# A minibinder on the surface of adenylyl-sulfate kinase

The surface we are looking at belongs to a bacterial adenylyl-sulfate kinase. It is a patch of helices and a short strand, with hydrophobic side chains in the middle and polar ones around the rim. A 71-residue minibinder covers it with two helices. Every structure and every claim about binding here comes from computational prediction, not from measurement.

Here is the target: MIIWLIGLSGAGKSTVGRIVAERLRQNCRNLVYLDGDDLREVWGDSPGHTIEGRALNAQRISHLCHLLDSQGIHAVTAILSIFPEWQAWNRAYFSRYFEIYFDVPLETVEARDPKGIYAAARAGREKNVVGIDIPFTPPLNADLILQPPEVLEPVDAIANRILDALPSLEMAE

And here is the starting binder: MEISVAYLKNDELELINERDYIRFRFAKENTRILEALAEVFEKLSKEFSKDDEDPDPWLKLVIIILKQLLR

Folding the sequences together gives this model.
Amino acid sequence: MIIWLIGLSGAGKSTVGRIVAERLRQNCRNLVYLDGDDLREVWGDSPGHTIEGRALNAQRISHLCHLLDSQGIHAVTAILSIFPEWQAWNRAYFSRYFEIYFDVPLETVEARDPKGIYAAARAGREKNVVGIDIPFTPPLNADLILQPPEVLEPVDAIANRILDALPSLEMAE
Amino acid sequence: MEISVAYLKNDELELINERDYIRFRFAKENTRILEALAEVFEKLSKEFSKDDEDPDPWLKLVIIILKQLLR
């Protein structure tokens, strides 16, 4: 099963995603966690996080997850997805796909701004920021939508909501 | 079995073709996981080679995945 957390940068998807993955691994060892930091570490440079570059990364990650799925390896991904065509492709090609939308308002992620990216974008020091100069397209068919106030709860509470909504991953070791 | 070899830091793997023989450093019970991820790497490298992409990033990503699975 591929579990995909979608949301703006600063929405908390990576923090929650790591907790979800860690708890699932207690009963399912063939499960991995991936986020945007892993992509940056691997490709090093994303010069101009342009929509074209983001589309290539979307393709790369959807194809990776499909191949992991074909090998019986589960994944939790906390990677920003803005492409409805790749969300639809995932749902068509993965054996099981569970998509979670973190519906955190833009003003909330800007106020958090843990990486300073929104402030830099507003000041003109950063370009190609989703939610500022690249539109964020909410997923059309998410299996779980987390909205305020639920999406603003503590990370452990959000993780519990996700774990309760997931299909059973009951796995023998 | 067709083999490509890469040298990796911090759980280093040396892969050589079967003729020059080097084994994975990981325990033998992990052979199935290693074979699965080698297939994933081979398919990704082939699929994206048409876009003039360097295969080394794919290998690095597979190593990130492998380290999680072996914990």

The binder's first helix lies along the target's His63, Leu67 and Gln71. Its second runs from the target's Val42 and Trp43 to the strand carrying Val32 and Tyr33. We compare each mutant with the parent, meaning the best design up to that point.

## Along the two helices

When Glu47Lys is introduced, the predicted complex is tighter. On the binder's first helix, Glu47 both touches and hydrogen-bonds to the target's His63. Lysine keeps the touch and gives up the hydrogen bond, so the contacts alone don't explain the gain. Perhaps a positive charge suits this rim better. This mutant becomes the parent.

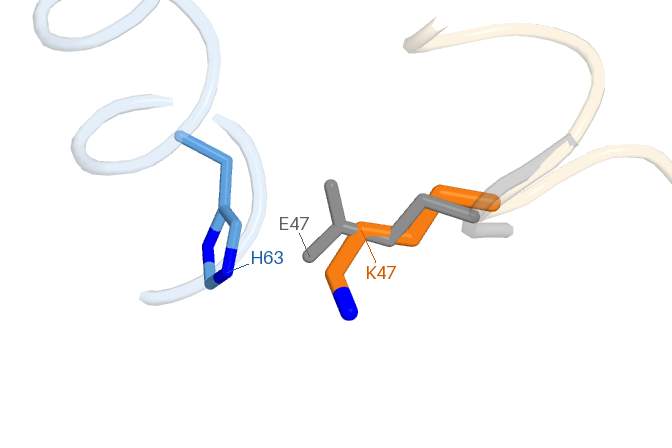
Glu47Lys beside the target's His63, with the old side chain in gray, the new one in orange and target residues in blue. Only one of the repeated predictions is pictured each time, with dashes for its possible hydrogen bonds; the discussion ignores those that don't recur across predictions.

Versus the parent, Leu61Val+Arg71Gln is predicted to bind worse. Leu61, on the second helix, sits against the target's Val42, Trp43 and Leu64, and the shorter valine trades Val42 for Leu39. At the binder's tail, glutamine removes a positive charge near the target's Arg25 and keeps the backbone hydrogen bond to Arg29. That sounds helpful, so we might suspect the valine, but we cannot separate the two mutations.

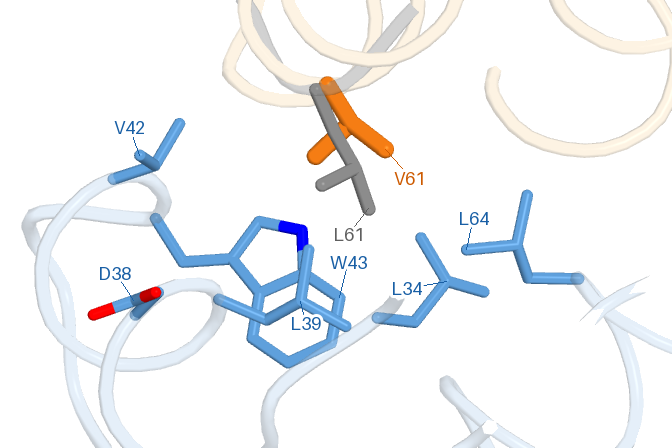
Leu61Val among the target's Leu39, Val42, Trp43 and Leu64.

The Ile33Lys mutant comes out of the prediction as affinity-lowering. Ile33, on the first helix, has no steady contact with the target, and lysine only grazes the target's Asn30. Further along, the binder's Val40 loses the target's Leu68, which suggests that the helix sits a little differently.

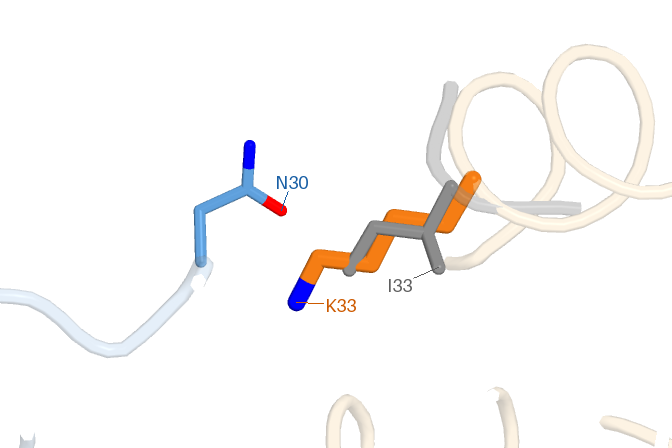
Ile33Lys near the target's Asn30.

For Ile64His, we get a predicted loss of affinity. The binder's Ile64 rests against the target's Glu41, whereas histidine meets Asp38, and the binder's tail loses its backbone hydrogen bond to Arg29. An acidic neighbor might seem inviting for histidine, but the ring apparently fits less well than the branched aliphatic chain.

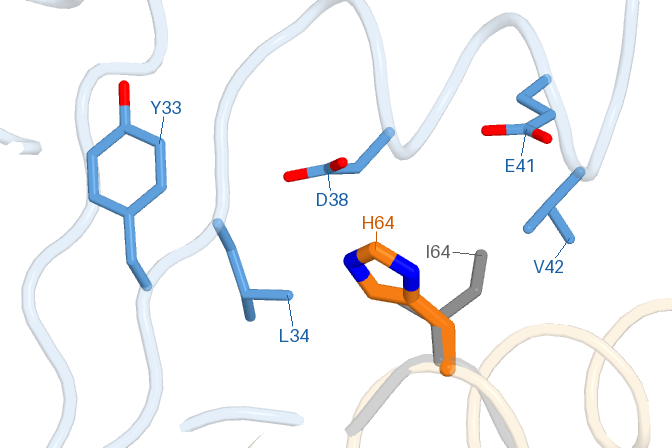
Ile64His with the target's Asp38, Glu41 and Val42.

With the parent as our baseline, Gln68Asn sharply lowers predicted affinity. The binder's Gln68 lies over the target's Val32 and Tyr33, hydrogen-bonds to the backbone of Tyr33, and uses its own backbone to bond to Arg25. With asparagine, the binder can no longer be placed reliably. The amide is the same but the chain is one methylene shorter, so reach is probably what matters.

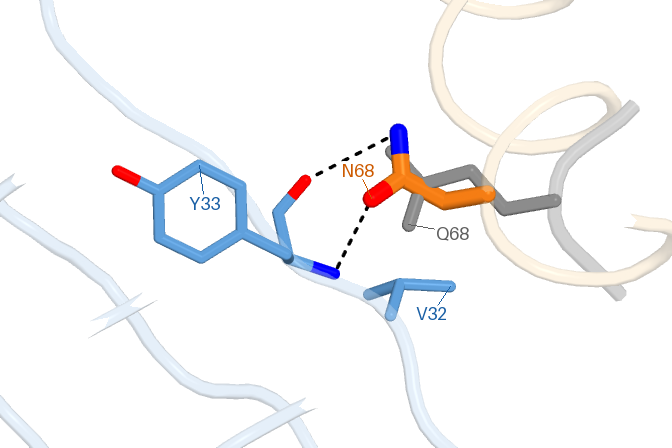
Gln68Asn at the target's Val32 and Tyr33.

## Around the target's Trp43

In the Pro57Gln mutant, the modelled interaction is weakened. Near the start of the second helix, glutamine touches the target's Val42 and Trp43, just as proline does. But look at its neighbors: the binder's Trp58 loses the target's Arg60, Leu61 loses Trp43, and Ile65 exchanges Leu64 for Leu34. The cost seems to lie in how the rest of the helix settles.

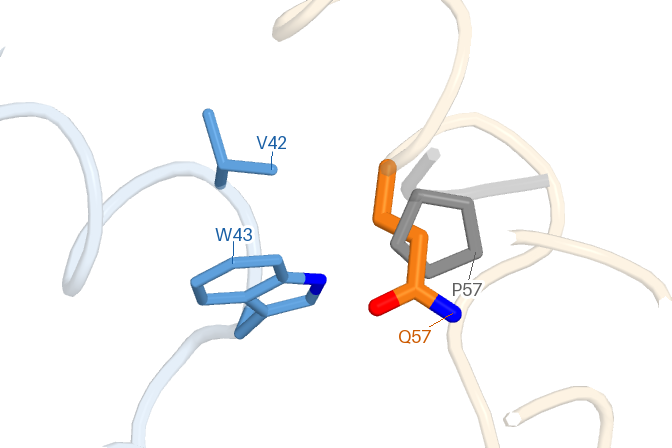
Pro57Gln against the target's Val42 and Trp43.

When we introduce Trp58Tyr, the computed complex is weaker. The binder's Trp58 lies against the target's Trp43 and Arg60, where a broad indole suits both an aromatic ring and an arginine side chain. Tyrosine hardly reaches either. The binder's Leu61 also loses the target's Trp43, and Ile65 loses Leu64, so the smaller ring appears to loosen the whole patch.

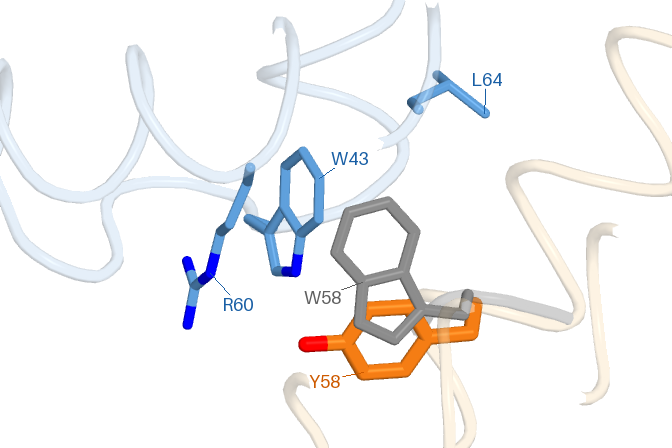
Trp58Tyr with the target's Trp43, Arg60 and Leu64.

Against the same parent, Trp58Gln is expected to bind far worse. The contacts with the target's Trp43 and Arg60 give way to a prediction with no trustworthy arrangement at all. Tryptophan, then tyrosine, then glutamine: the order suggests that this site rewards a large aromatic surface.

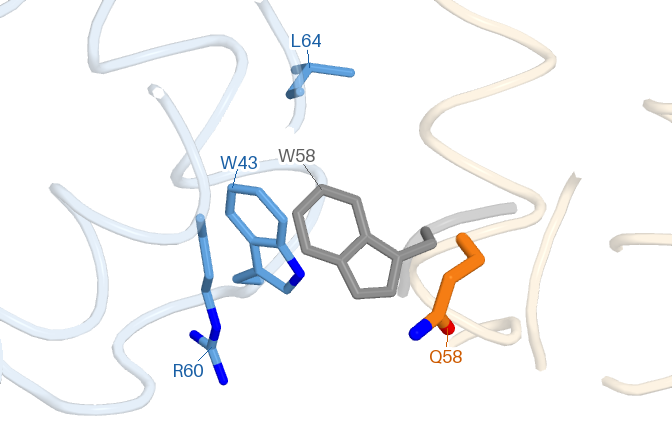
Trp58Gln with the target's Trp43, Arg60 and Leu64.

## The far end of the second helix and its neighbors

The prediction classes Leu69Tyr as strongly affinity-lowering. The binder's Leu69 nestles among the target's Asn30, Leu31, Val32 and Ile73, and with tyrosine no convincing complex emerges. A rigid ring with a hydroxyl at its tip is plausibly too long and too polar for this nook.

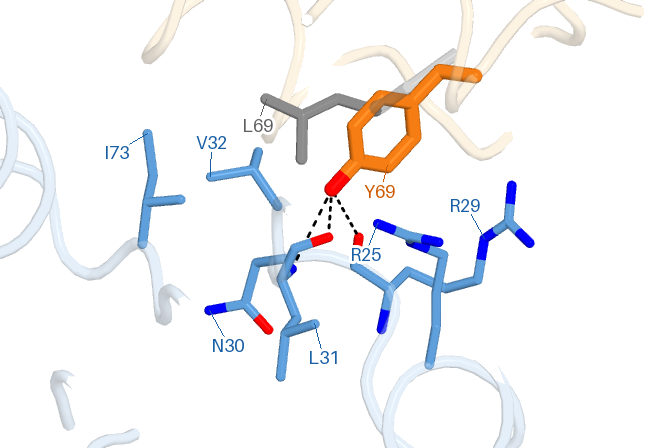
Leu69Tyr among the target's Asn30, Leu31, Val32 and Ile73.

Ile64Phe gives a predicted drop in affinity. Like histidine at this binder position, phenylalanine leaves the target's Glu41 for Asp38, and it also reaches Val42. Both a polar ring and a nonpolar ring fall short of isoleucine, which points to shape more than polarity.

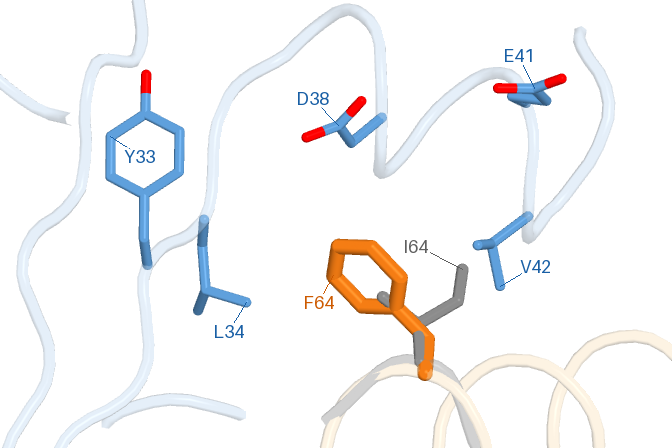
Ile64Phe with the target's Asp38, Glu41 and Val42.

Relative to the parent, Leu69Phe lowers the computed affinity. Of leucine's partners on the target, phenylalanine keeps only Val32. The binder's first helix rearranges too: Ile33 and Ala36 pick up the target's Ile73, while Ala36 and Glu39 lose Gln71 and Leu44 loses His63. The penalty is milder than for tyrosine, so the hydroxyl probably adds to a problem the ring already creates.

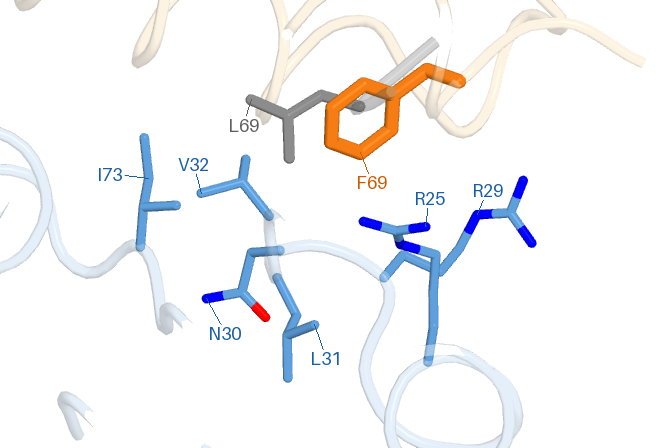
Leu69Phe among the target's Asn30, Leu31, Val32 and Ile73.

In the Ala36His mutant, the predicted interaction is greatly weakened. Ala36, on the binder's first helix, sets its methyl group against the target's Gln71. With histidine there, the docking becomes uncertain. The likely reading is that the two proteins come too close here to admit a ring.

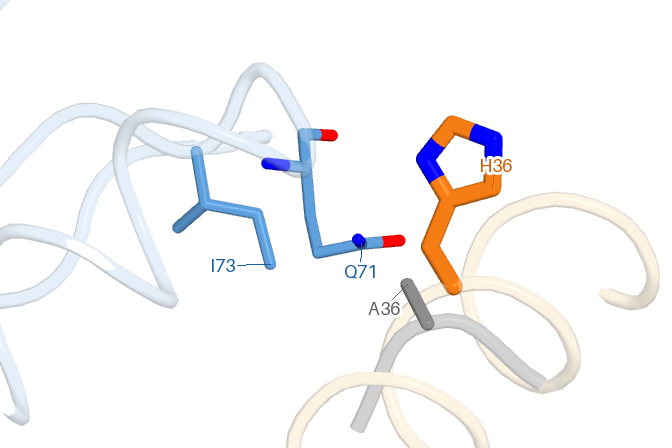
Ala36His beside the target's Gln71 and Ile73.

## The start of the second helix

With Pro55Lys, the modelled complex is tighter. Neither proline nor lysine at this binder position has a steady contact with the target, so the contacts offer no explanation. Lysine could act indirectly, by freeing the backbone or offsetting the binder's acidic stretch nearby, but that is conjecture. We carry it forward alongside Lys47.

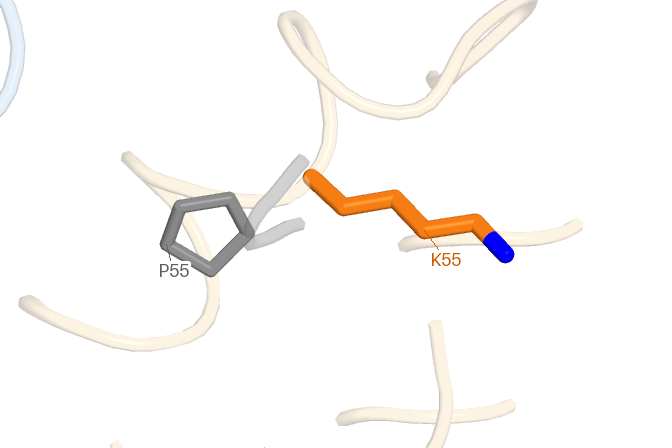
Pro55Lys, with the old binder laid onto the new pose and no target residue close enough to draw.

Versus this new parent, Pro57Gln+Val62Ile is predicted to bind better. Here the binder's Pro57 touches only the target's Trp43. Glutamine touches Val42 as well and hydrogen-bonds to Trp43, while the binder's Lys60 gains contact with Val42. Neither valine nor isoleucine at position 62 steadily meets the target.

Remember that Pro57Gln alone did worse in the earlier parent. The difference could come from Ile62, from Lys55 or from both, so we cannot credit the hydrogen bond alone. Both mutations pass into the parent.

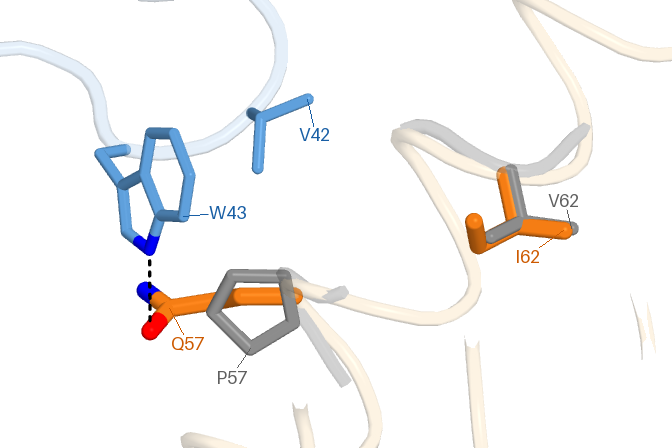
Pro57Gln+Val62Ile, shown with the target's Val42 and Trp43.

## The first helix and the strand before it

Lys47Val is rated affinity-lowering by the prediction. The binder's lysine reaches the target's His63, valine makes no lasting contact, and the binder's Val40 loses the target's Leu68. Glutamate and lysine both span this gap, so length appears to count. Valine is also a poorer helix former.

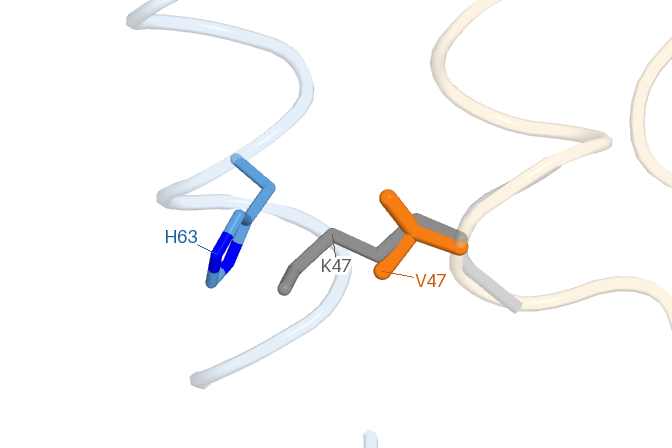
Lys47Val near the target's His63.

For Val5Lys, predicted affinity is about level with the parent. This position is on the binder's first strand, and neither side chain engages the target steadily. The binder's Lys60 loses the target's Val42 at no evident cost. With nothing gained, the parent stays.

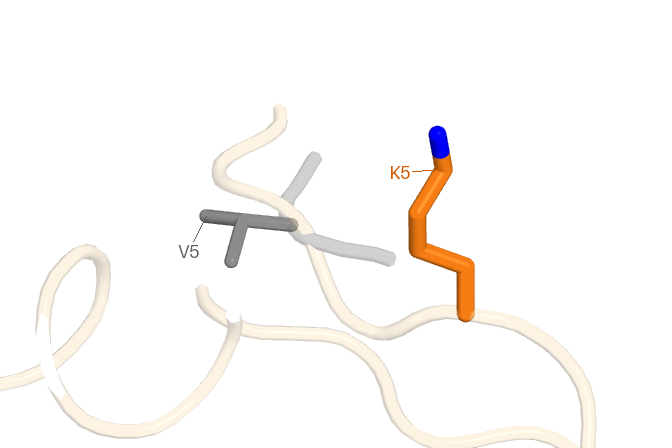
Val5Lys, with the old binder laid onto the new pose and no target residue near enough to show.

Taking the parent as baseline, Ile33Lys+Ala36Gly lowers expected affinity. At binder position 33, both side chains just brush the target's Asn30. Glycine, lacking alanine's methyl group, all but loses the target's Gln71. The binder's Val40 also loses the target's Leu68, and Ile64 loses Glu41. Since Ile33Lys did worse on its own earlier, we cannot say how much is due to glycine.

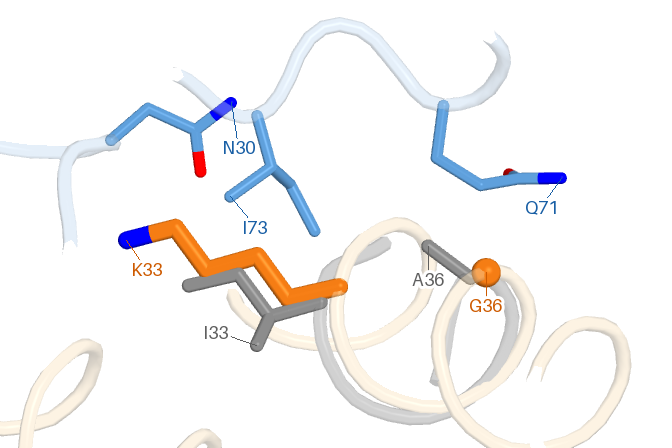
Ile33Lys+Ala36Gly with the target's Asn30, Gln71 and Ile73.

## The interface as a whole

The best design is Glu47Lys+Pro55Lys+Pro57Gln+Val62Ile. It is predicted to bind far better than the starting binder, and its interface is modelled with confidence.

Here is its sequence: MEISVAYLKNDELELINERDYIRFRFAKENTRILEALAEVFEKLSKKFSKDDEDKDQWLKLIIIILKQLLR

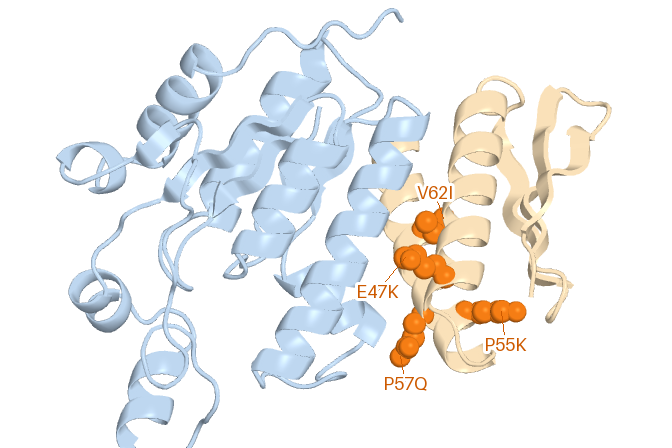
The whole final complex, with the target in pale blue, the binder in pale orange and the side chains that differ from the start as orange spheres.

So what does this target want? On the binder's second helix, the predictions favor tryptophan at 58 against the target's Trp43 and Arg60, glutamine at 68 to reach the backbone of Tyr33, and leucine at 69 beside Val32 and Ile73. Between them lies an aliphatic stripe of Leu61, Ile64 and Ile65, though only Ile64 is tested by itself.

On the binder's first helix, they favor a small alanine at 36 facing the target's Gln71, a long lysine at 47 facing His63, and isoleucine over lysine at 33. The binder's Val40, Leu44 and Phe48 cover the target's helix from Gln59 to Leu68, but are never varied. Lys55 is favored without steadily touching the target, and Gln57 only in the company of Lys55 and Ile62.

What the predictions tell us to avoid is rings at binder positions 36, 64 and 69, and shorter or smaller side chains at 47, 58 and 68. They favor keeping the snug central contacts and looking for gains around the edge.